Designing a minibinder against asparagine synthase

The target is asparagine synthase (glutamine-hydrolyzing).

Target sequence: MCGITGFWNLDGKPVNREELIRFTNQISHRGPDGWDVHIFDSASLGFGHRRLAIIDTTDAGRQPMSYANRYWMVFNGELYNFVELRKELEGLGYQFTTDSDTEVVLASYDKWGEDCQFKFNGMWALVIWDTQEKDCLHHVTASV

Starting binder: REFEFVVTEPGVSIRLSPVSDNTVSITIRLPDGRRIRHEARGSNTVVITANPDAPLLSVKVLD

In silico complex, binder last:
Amino acid sequence: MCGITGFWNLDGKPVNREELIRFTNQISHRGPDGWDVHIFDSASLGFGHRRLAIIDTTDAGRQPMSYANRYWMVFNGELYNFVELRKELEGLGYQFTTDSDTEVVLASYDKWGEDCQFKFNGMWALVIWDTQEKDCLHHVTASV
Amino acid sequence: REFEFVVTEPGVSIRLSPVSDNTVSITIRLPDGRRIRHEARGSNTVVITANPDAPLLSVKVLD
Repeated sequence: MCGITGFWNLDGKPVNREELIRFTNQISHRGPDGWDVHIFDSASLGFGHRRLAIIDTTDAGRQPMSYANRYWMVFNGELYNFVELRKELEGLGYQFTTDSDTEVVLASYDKWGEDCQFKFNGMWALVIWDTQEKDCLHHVTASV
Repeated sequence: REFEFVVTEPGVSIRLSPVSDNTVSITIRLPDGRRIRHEARGSNTVVITANPDAPLLSVKVLD
């Protein structure tokens, strides 16, 4: 499981990058490639992601992850049915550059919006920033 | 002053949308489909964290 951090300054002040990095790293220092941050220039919003030393083998993509030059996500969890979902989305014209379930989540959100969660079998917490609609969505779902 | 939303149940979603004048709408969709709506002023900071041990979220609105 991964750690998620997000800052959104509603008064429009820039997110402090060093503070975001510090919060993102408070969880653990295991795995030197296990964290990253992204700050959105126009939104006073930043995401941080921390990968734990126990890494599931299906999470190969770096986070925060972008998709279609529109969505950014931090994702903590596993989609057990991501192979089936990927095939469905490929049949609808979606393309994938990683083998991770994380990219499948983003493509699913693009296709089905908030209702994408009803397609998922697994457990997750996620935060998606839509750079076009300028809104931020959080999903938490049932374990197992 | 400070608001905290701690998500401890699966099937909950939270949407934060700008509405106007540094105001954010916070819509909480419960597992049964009910929606709870709040507004937060733009002087607030939203902090989102999730524990590595479980897919639970904490969403705080800080002064």

All structures and binding effects described here are computed by a model, not measured.

1. Suppose we need a binder at least as good as the reference, the best design so far. Does changing the starting binder's Arg41 to Pro and Ala50 to Gly clear that bar? Yes, it is predicted to roughly match it, and the reference stays. Gly50, on strand 5, keeps its backbone hydrogen bond with the target's Ile4 but gives up the packing there. The binder's Leu57 now meets Ile4, which may compensate. Position 41 makes little contact either way.

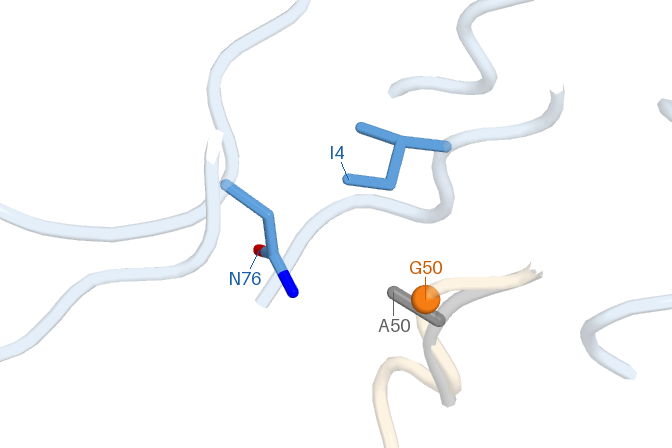
Ala50 to Gly near the target's Ile4 and Asn76, with the old side chain gray, the new one orange and target residues blue. Throughout, dashed lines are the polar contacts of just the one model drawn; only those that persist from model to model count as bonds in the text.

2. How do Val12 to Glu, Ser43 to Thr and Leu57 to Arg change affinity for the target? They probably lower it, and the model cannot place this binder reliably. In the reference, Val12 forms a backbone hydrogen bond with the target's Val140, Leu57 rests against His138 and Val140, and Ser43 only grazes Asp11. Charges may be unwelcome beside the nonpolar Val140, though no substitution is isolated.

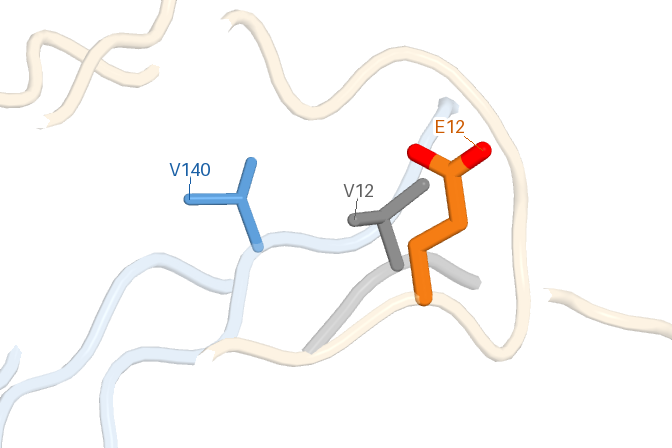
Val12 to Glu beside the target's Val140.

3. What do Ser13 to Asn, Thr49 to Phe and Asn51 to Met do for binding? They have no clear predicted effect and are not kept. Asn13 trades contact with the target's His139 for a hydrogen bond to Gln117. Phe49 reaches the target's Phe23, and Met51 meets Ile27 while losing a backbone hydrogen bond to Asn76. Gains and losses may cancel.

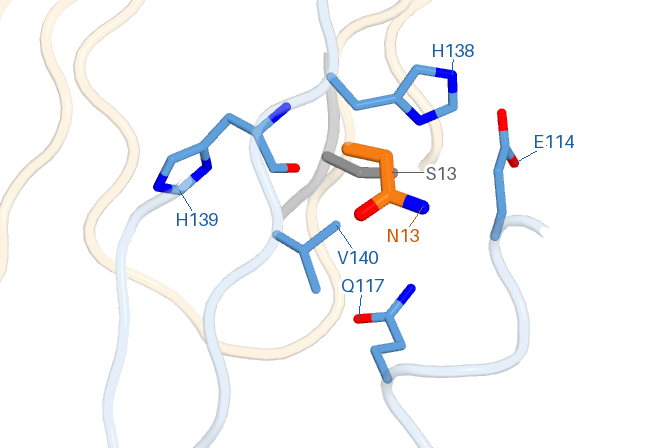
Ser13 to Asn near the target's Glu114, Gln117, His139 and Val140.

4. If we change Asp21 to Pro, Ala50 to Val and Asn51 to Asp, do we lose affinity? No, the model predicts a large gain, and this becomes the reference. The binder shifts, with Val50 keeping its backbone bond to the target's Ile4 and nestling against Ala125 and Thr141. Asp51 exchanges the bond to the target's Asn76 for contact with Ile27, while loop residue 21 has no steady partner before or after. Valine suits strands and may fill the space better than alanine, but the credit belongs to the set.

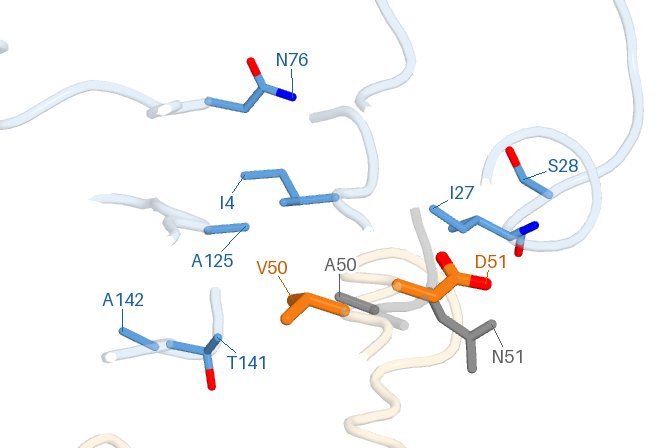
Ala50 to Val and Asn51 to Asp among the target's Ile4, Ile27, Asn76, Ala125 and Thr141.

5. How do Glu9 to Phe, Leu16 to Phe and Arg29 to Tyr alter the interaction? It is predicted to be greatly diminished, with no dependable model of the complex. Glu9 has no steady partner in the reference, but Leu16 touches the target's Trp8, and Arg29 forms salt bridges with Glu114 and Asp115. Tyrosine cannot supply that charge, and a rigid ring may fit poorly at position 16. Either could contribute.

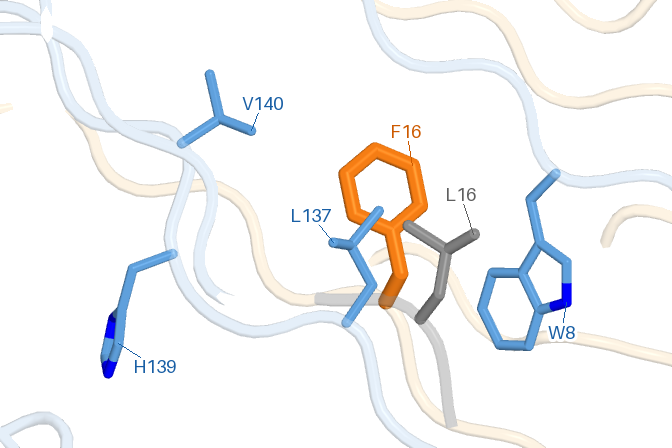
Leu16 to Phe near the target's Trp8, Leu137, His139 and Val140.

6. Does the Ile48 to Phe variant at least equal the reference? Yes, it is predicted to surpass it, and it becomes the new reference. Both residues hold the backbone hydrogen bond from strand 5 to the target's Gly6. Where isoleucine touches the target's His139, the ring lies against Gly6, Phe47, Val127, Cys136 and His138. This lone substitution suggests a largely nonpolar pocket that phenylalanine fills better, helped by the room glycine leaves.

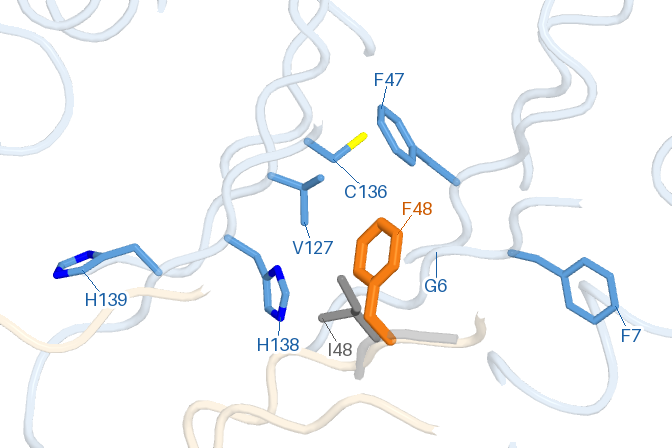
Ile48 to Phe among the target's Gly6, Phe47, Val127, Cys136 and His138.

7. What happens to affinity with Asn44 to Pro and Val47 to Leu? It probably rises, and both substitutions join the reference. Pro44 keeps the backbone hydrogen bond with the target's Leu10 and adds contact with Asp11. Leu47 meets the target's Phe7 and Phe23, as valine does, and the binder's Val50 gains a backbone bond with Gly3. Proline may steady the loop before strand 5, and leucine may fit the aromatic patch more snugly, but their effects are not separated.

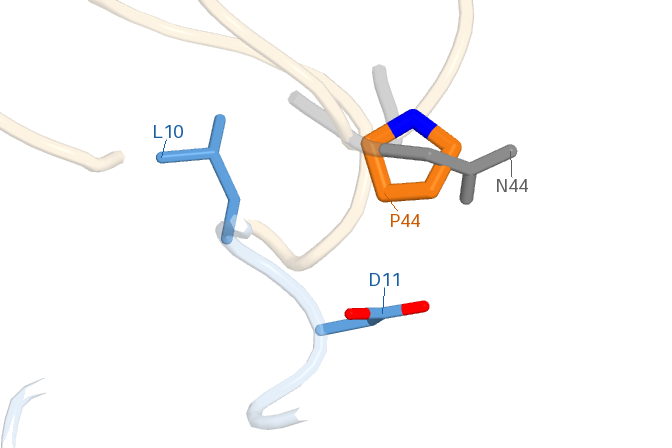
Asn44 to Pro beside the target's Leu10 and Asp11.

8. And what does Leu16 to His do for binding? It is predicted to impair it severely. On strand 2, His16 retains the backbone bond with the target's Cys136 and the contact with His138, even adding a hydrogen bond to His138 and contact with Trp8. However, the binder's Gly11 and Val12 lose their backbone bonds to the target's Gln117 and His139. The site seems to prefer leucine's shape and nonpolar character to an extra hydrogen bond.

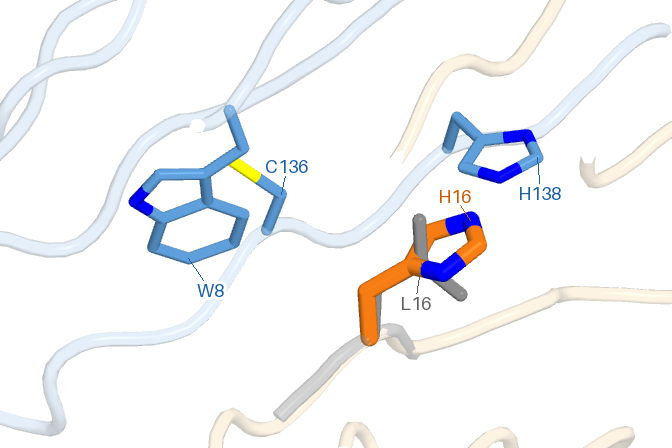
Leu16 to His with the target's Trp8, Cys136 and His138.

9. Do Val12 to Ser, Leu16 to Gln and Asp63 to Pro cost us affinity? Yes, predicted affinity falls. Like histidine, Gln16 keeps the bond with the target's Cys136 and adds one to His138. Ser12 loses the backbone bond to the target's His139, and the binder's Val7 leaves Val140 and Ala142. Position 63 has no steady contact in either form. Leucine again looks preferable at 16, although Ser12 may share the blame.

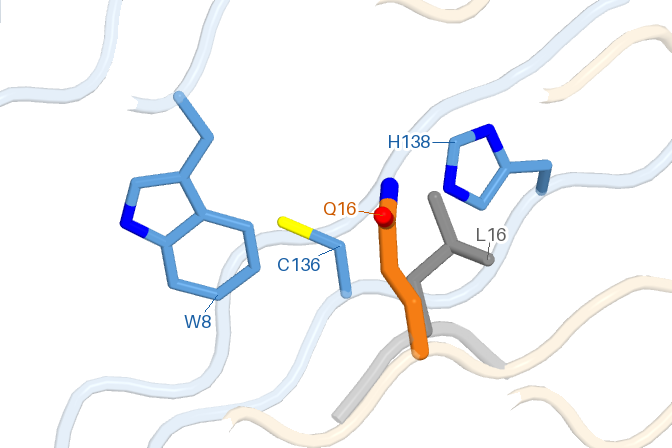
Gln in place of Leu16, near the target's Trp8, Cys136 and His138.

10. How does Glu9 to Asp alter the interaction with the target? The modelled interaction is diminished. Glu9 sits in a loop and only brushes the target's Ala142, while the shorter aspartate has no steady partner. Nearby, the binder's Val7 loses Ala142 and Val12 loses its bond to His139. A change in loop shape is plausible, since residue 9's own contacts explain little.

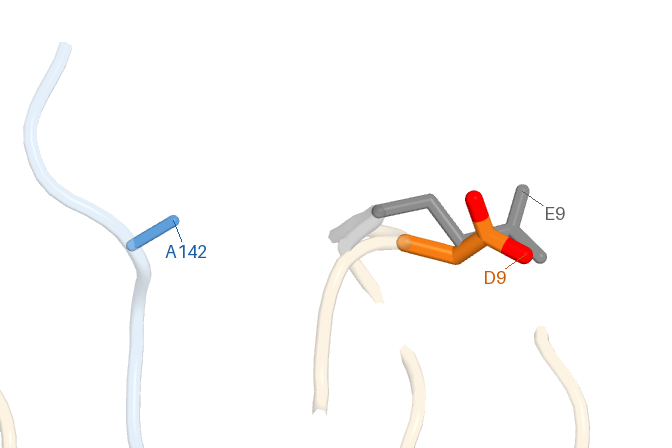
Glu9 to Asp near the target's Ala142.

11. Does a variant with Arg15 to Lys, Ser20 to Ala and Phe48 to Trp hold its own against the reference? No, it is predicted to fall short. Lys15 keeps the salt bridge with the target's Glu114 but loses the one with Asp135 and the hydrogen bond to Tyr109. Ala20 gives up a faint touch on Leu10. Trp48 extends to the target's Trp8, Leu45 and Cys136 and hydrogen-bonds to His138. Those additions do not rescue the set, perhaps because the ring crowds the pocket or because lysine cannot reproduce arginine's network.

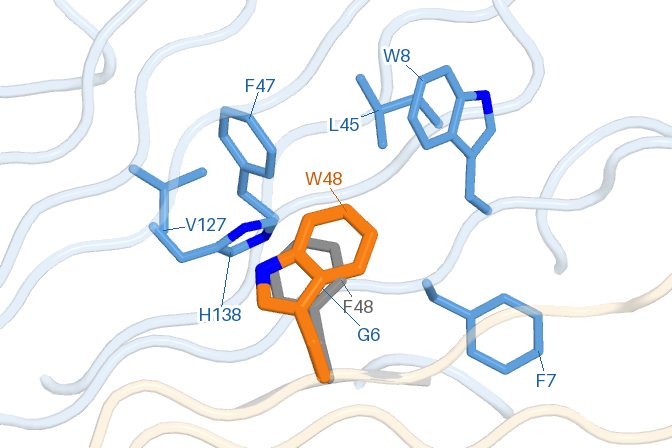
Phe48 to Trp among the target's Gly6, Trp8, Leu45, Phe47, Val127 and His138.

12. How do Leu16 to Lys and Val46 to Glu affect affinity? They probably lower it sharply, and no trustworthy binding arrangement emerges. In the reference, Leu16 lies against the target's His138 and Val46 against Leu10, while their backbones pair with Cys136 and Trp8. Burying charges at these nonpolar side-chain positions would likely be costly.

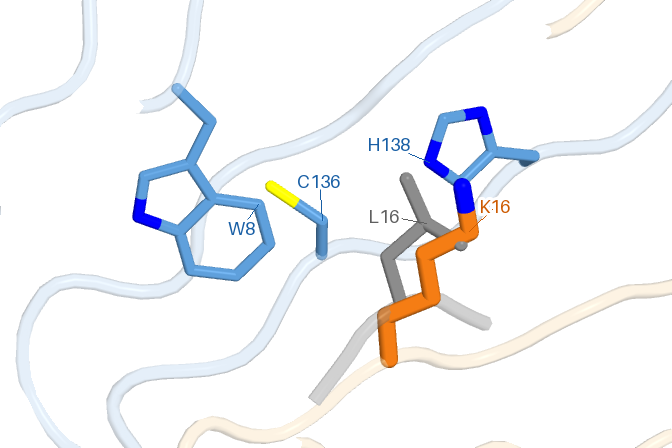
Leu16 to Lys near the target's Trp8, Cys136 and His138.

13. What about Ser17 to Arg? It has essentially no predicted effect on binding, so the reference stays. Serine scarcely reaches the target's Asp135, whereas arginine forms salt bridges with Glu133 and Asp135. Meanwhile, the binder's Val12 and Ile14 lose hydrogen bonds to the target's His139 and His138, which may offset the new charge pairing.

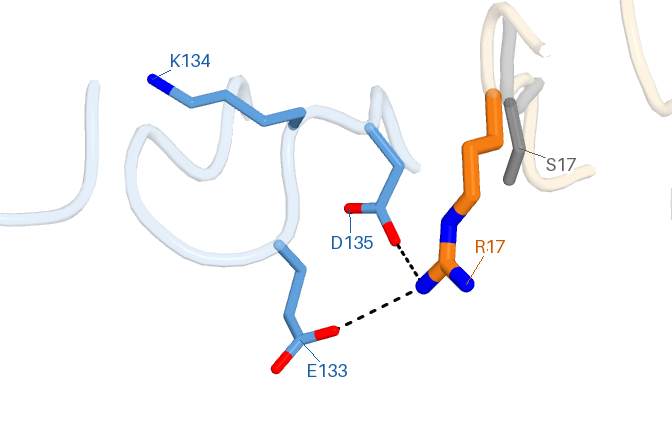
Ser17 to Arg beside the target's Glu133, Lys134 and Asp135.

14. If we change Val46 to Tyr and Phe48 to Met, do we lose affinity? Yes, predicted affinity falls steeply. Tyr46 leaves the target's Trp8 and Leu10 and takes over Phe48's pocket, including the backbone bond with Gly6. Met48 moves along to pair with the target's Ile4, and the binder's Leu47 loses Phe7. Strand 5 has apparently slipped by two residues, suggesting that the pocket attracts an aromatic ring even at the expense of the strand's alignment.

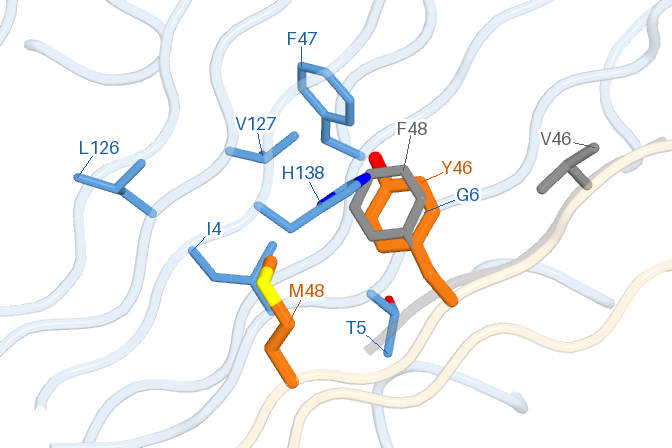
Val46 to Tyr and Phe48 to Met near the target's Ile4, Gly6, Phe47, Val127 and His138, with the old binder laid onto the new pose.

15. How do Arg29 to His, Val46 to His and Asp53 to Glu alter the interaction? It is predicted to be much diminished, and the binder's placement becomes uncertain. Mostly neutral histidine is a poor substitute for Arg29 beside the target's Glu114 and Asp115, and is bulkier and more polar than Val46 beside Leu10. Glu53 lengthens a side chain that hydrogen-bonds to the backbone of the target's Met1. Any of these could matter.

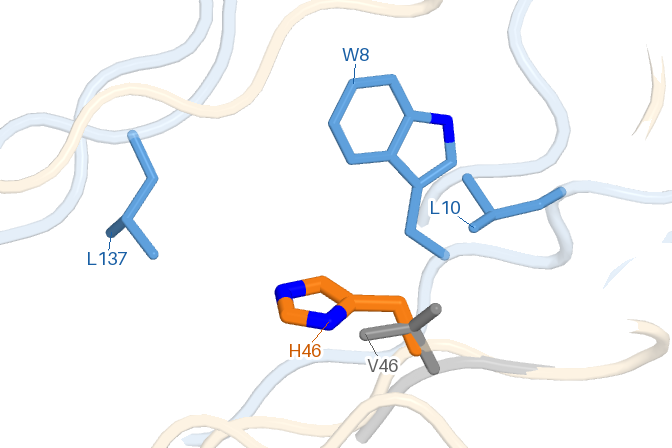
Val46 to His near the target's Trp8, Leu10 and Leu137.

16. Is a binder with Ser17 to Arg and Leu57 to His at least as good as the reference? No, it is expected to bind less well. Arg17 again pairs with the target's Glu133 and Asp135. On strand 6, His57 touches the target's His139 and Val140 as well as leucine's partner, His138. Because Arg17 alone is about neutral, His57 is the likelier cause, perhaps because this spot prefers a nonpolar side chain.

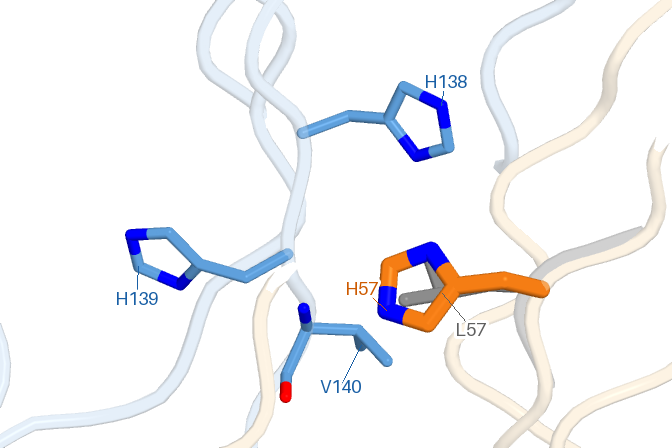
Leu57 to His against the target's His138, His139 and Val140.

17. How does Arg29 to Lys change affinity? It probably leaves it about unchanged, and the reference keeps arginine. Lysine, on strand 3, preserves the salt bridges with the target's Glu114 and Asp115, although the binder's Ser13 loses a hydrogen bond to Glu114. Positive charge seems to matter more here than the exact side chain.

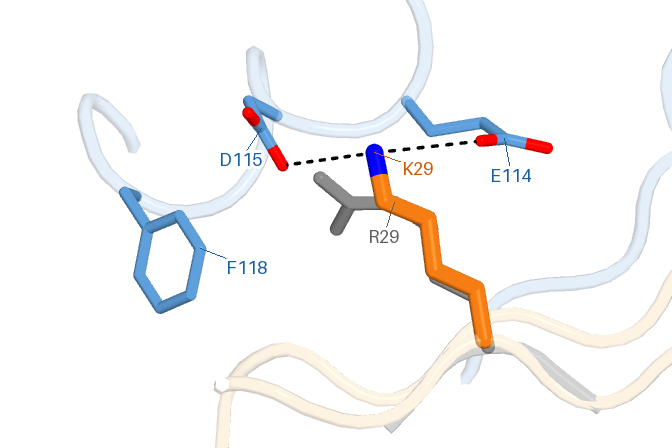
Arg29 to Lys near the target's Glu114, Asp115 and Phe118.

18. What do Pro18 to Ala, Pro44 to Gln and Phe48 to Tyr mean for binding? They are predicted to impair it greatly, leaving no reliable picture of the complex. In the reference, Pro18 sits against the target's Trp8 and Leu10, and Pro44 against Asp11. Removing both prolines may loosen the binder there, while Tyr48 would bring a hydroxyl into the largely nonpolar pocket. The causes cannot be separated.

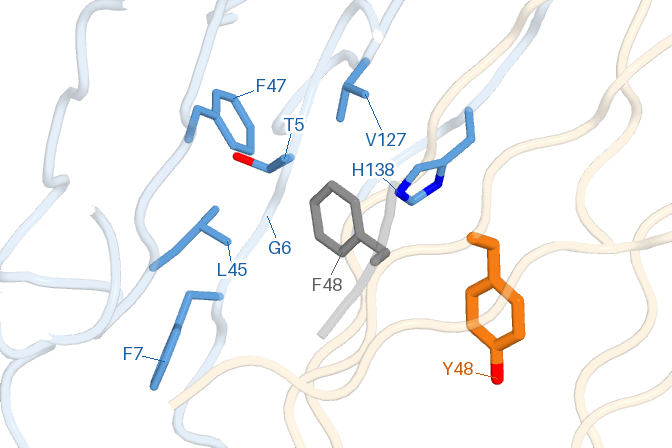
Phe48 to Tyr near the target's Gly6, Phe47, Val127 and His138, with the variant laid onto the earlier design's pose.

19. If we combine Leu16 to His with Ser17 to Arg, do we lose affinity? Yes, the model predicts a drop. His16 keeps its backbone bond with the target's Cys136 but leans on Trp8 and Cys136 instead of His138, while Arg17 forms a salt bridge with Asp135. The loss is smaller than with His16 alone, so arginine may soften it without making up for leucine.

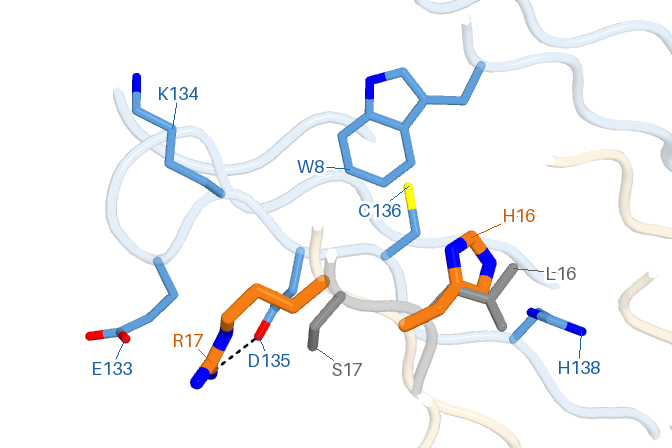
Leu16 to His and Ser17 to Arg near the target's Trp8, Asp135, Cys136 and His138.

The best design overall is the reference from step 7, predicted to bind far better than the starting binder. It carries Asp21 to Pro, Asn44 to Pro, Val47 to Leu, Ile48 to Phe, Ala50 to Val and Asn51 to Asp.

Final binder: REFEFVVTEPGVSIRLSPVSPNTVSITIRLPDGRRIRHEARGSPTVLFTVDPDAPLLSVKVLD

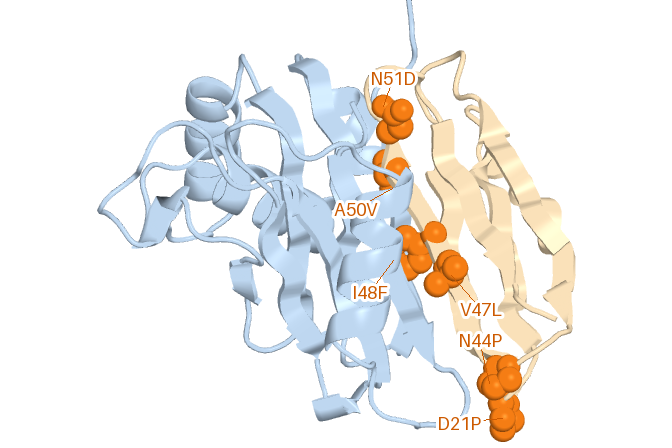
The final complex, with the target pale blue, the binder pale orange and side chains that differ from the start shown as orange spheres.

The predictions favor a binder that pairs backbone to backbone along two stretches of the target: strand 5 and its preceding loop with Gly3 to Leu10, and strand 2 with Cys136 to His138. The best-supported side chains are Phe48, in the pocket formed by the target's Gly6, Phe47, Val127 and His138, and Leu16, beside His138. Around them, the favored designs have nonpolar Val46, Leu47, Val50 and Leu57, along with Pro18, Pro21, Pro44 and Asp51, though these choices are tested only in combinations. The target's acidic Glu114, Asp115 and Asp135 suit positive partners, with arginine at binder position 15 and arginine or lysine at 29.

The predictions argue against polar or charged residues at binder positions 16, 46 and 57, an aromatic at 46 that could compete for the pocket, and shortening Glu9. Extra hydrogen bonds or salt bridges do not by themselves improve predicted binding, and they often come at the cost of existing bonds along strand 2 and the loop leading into it.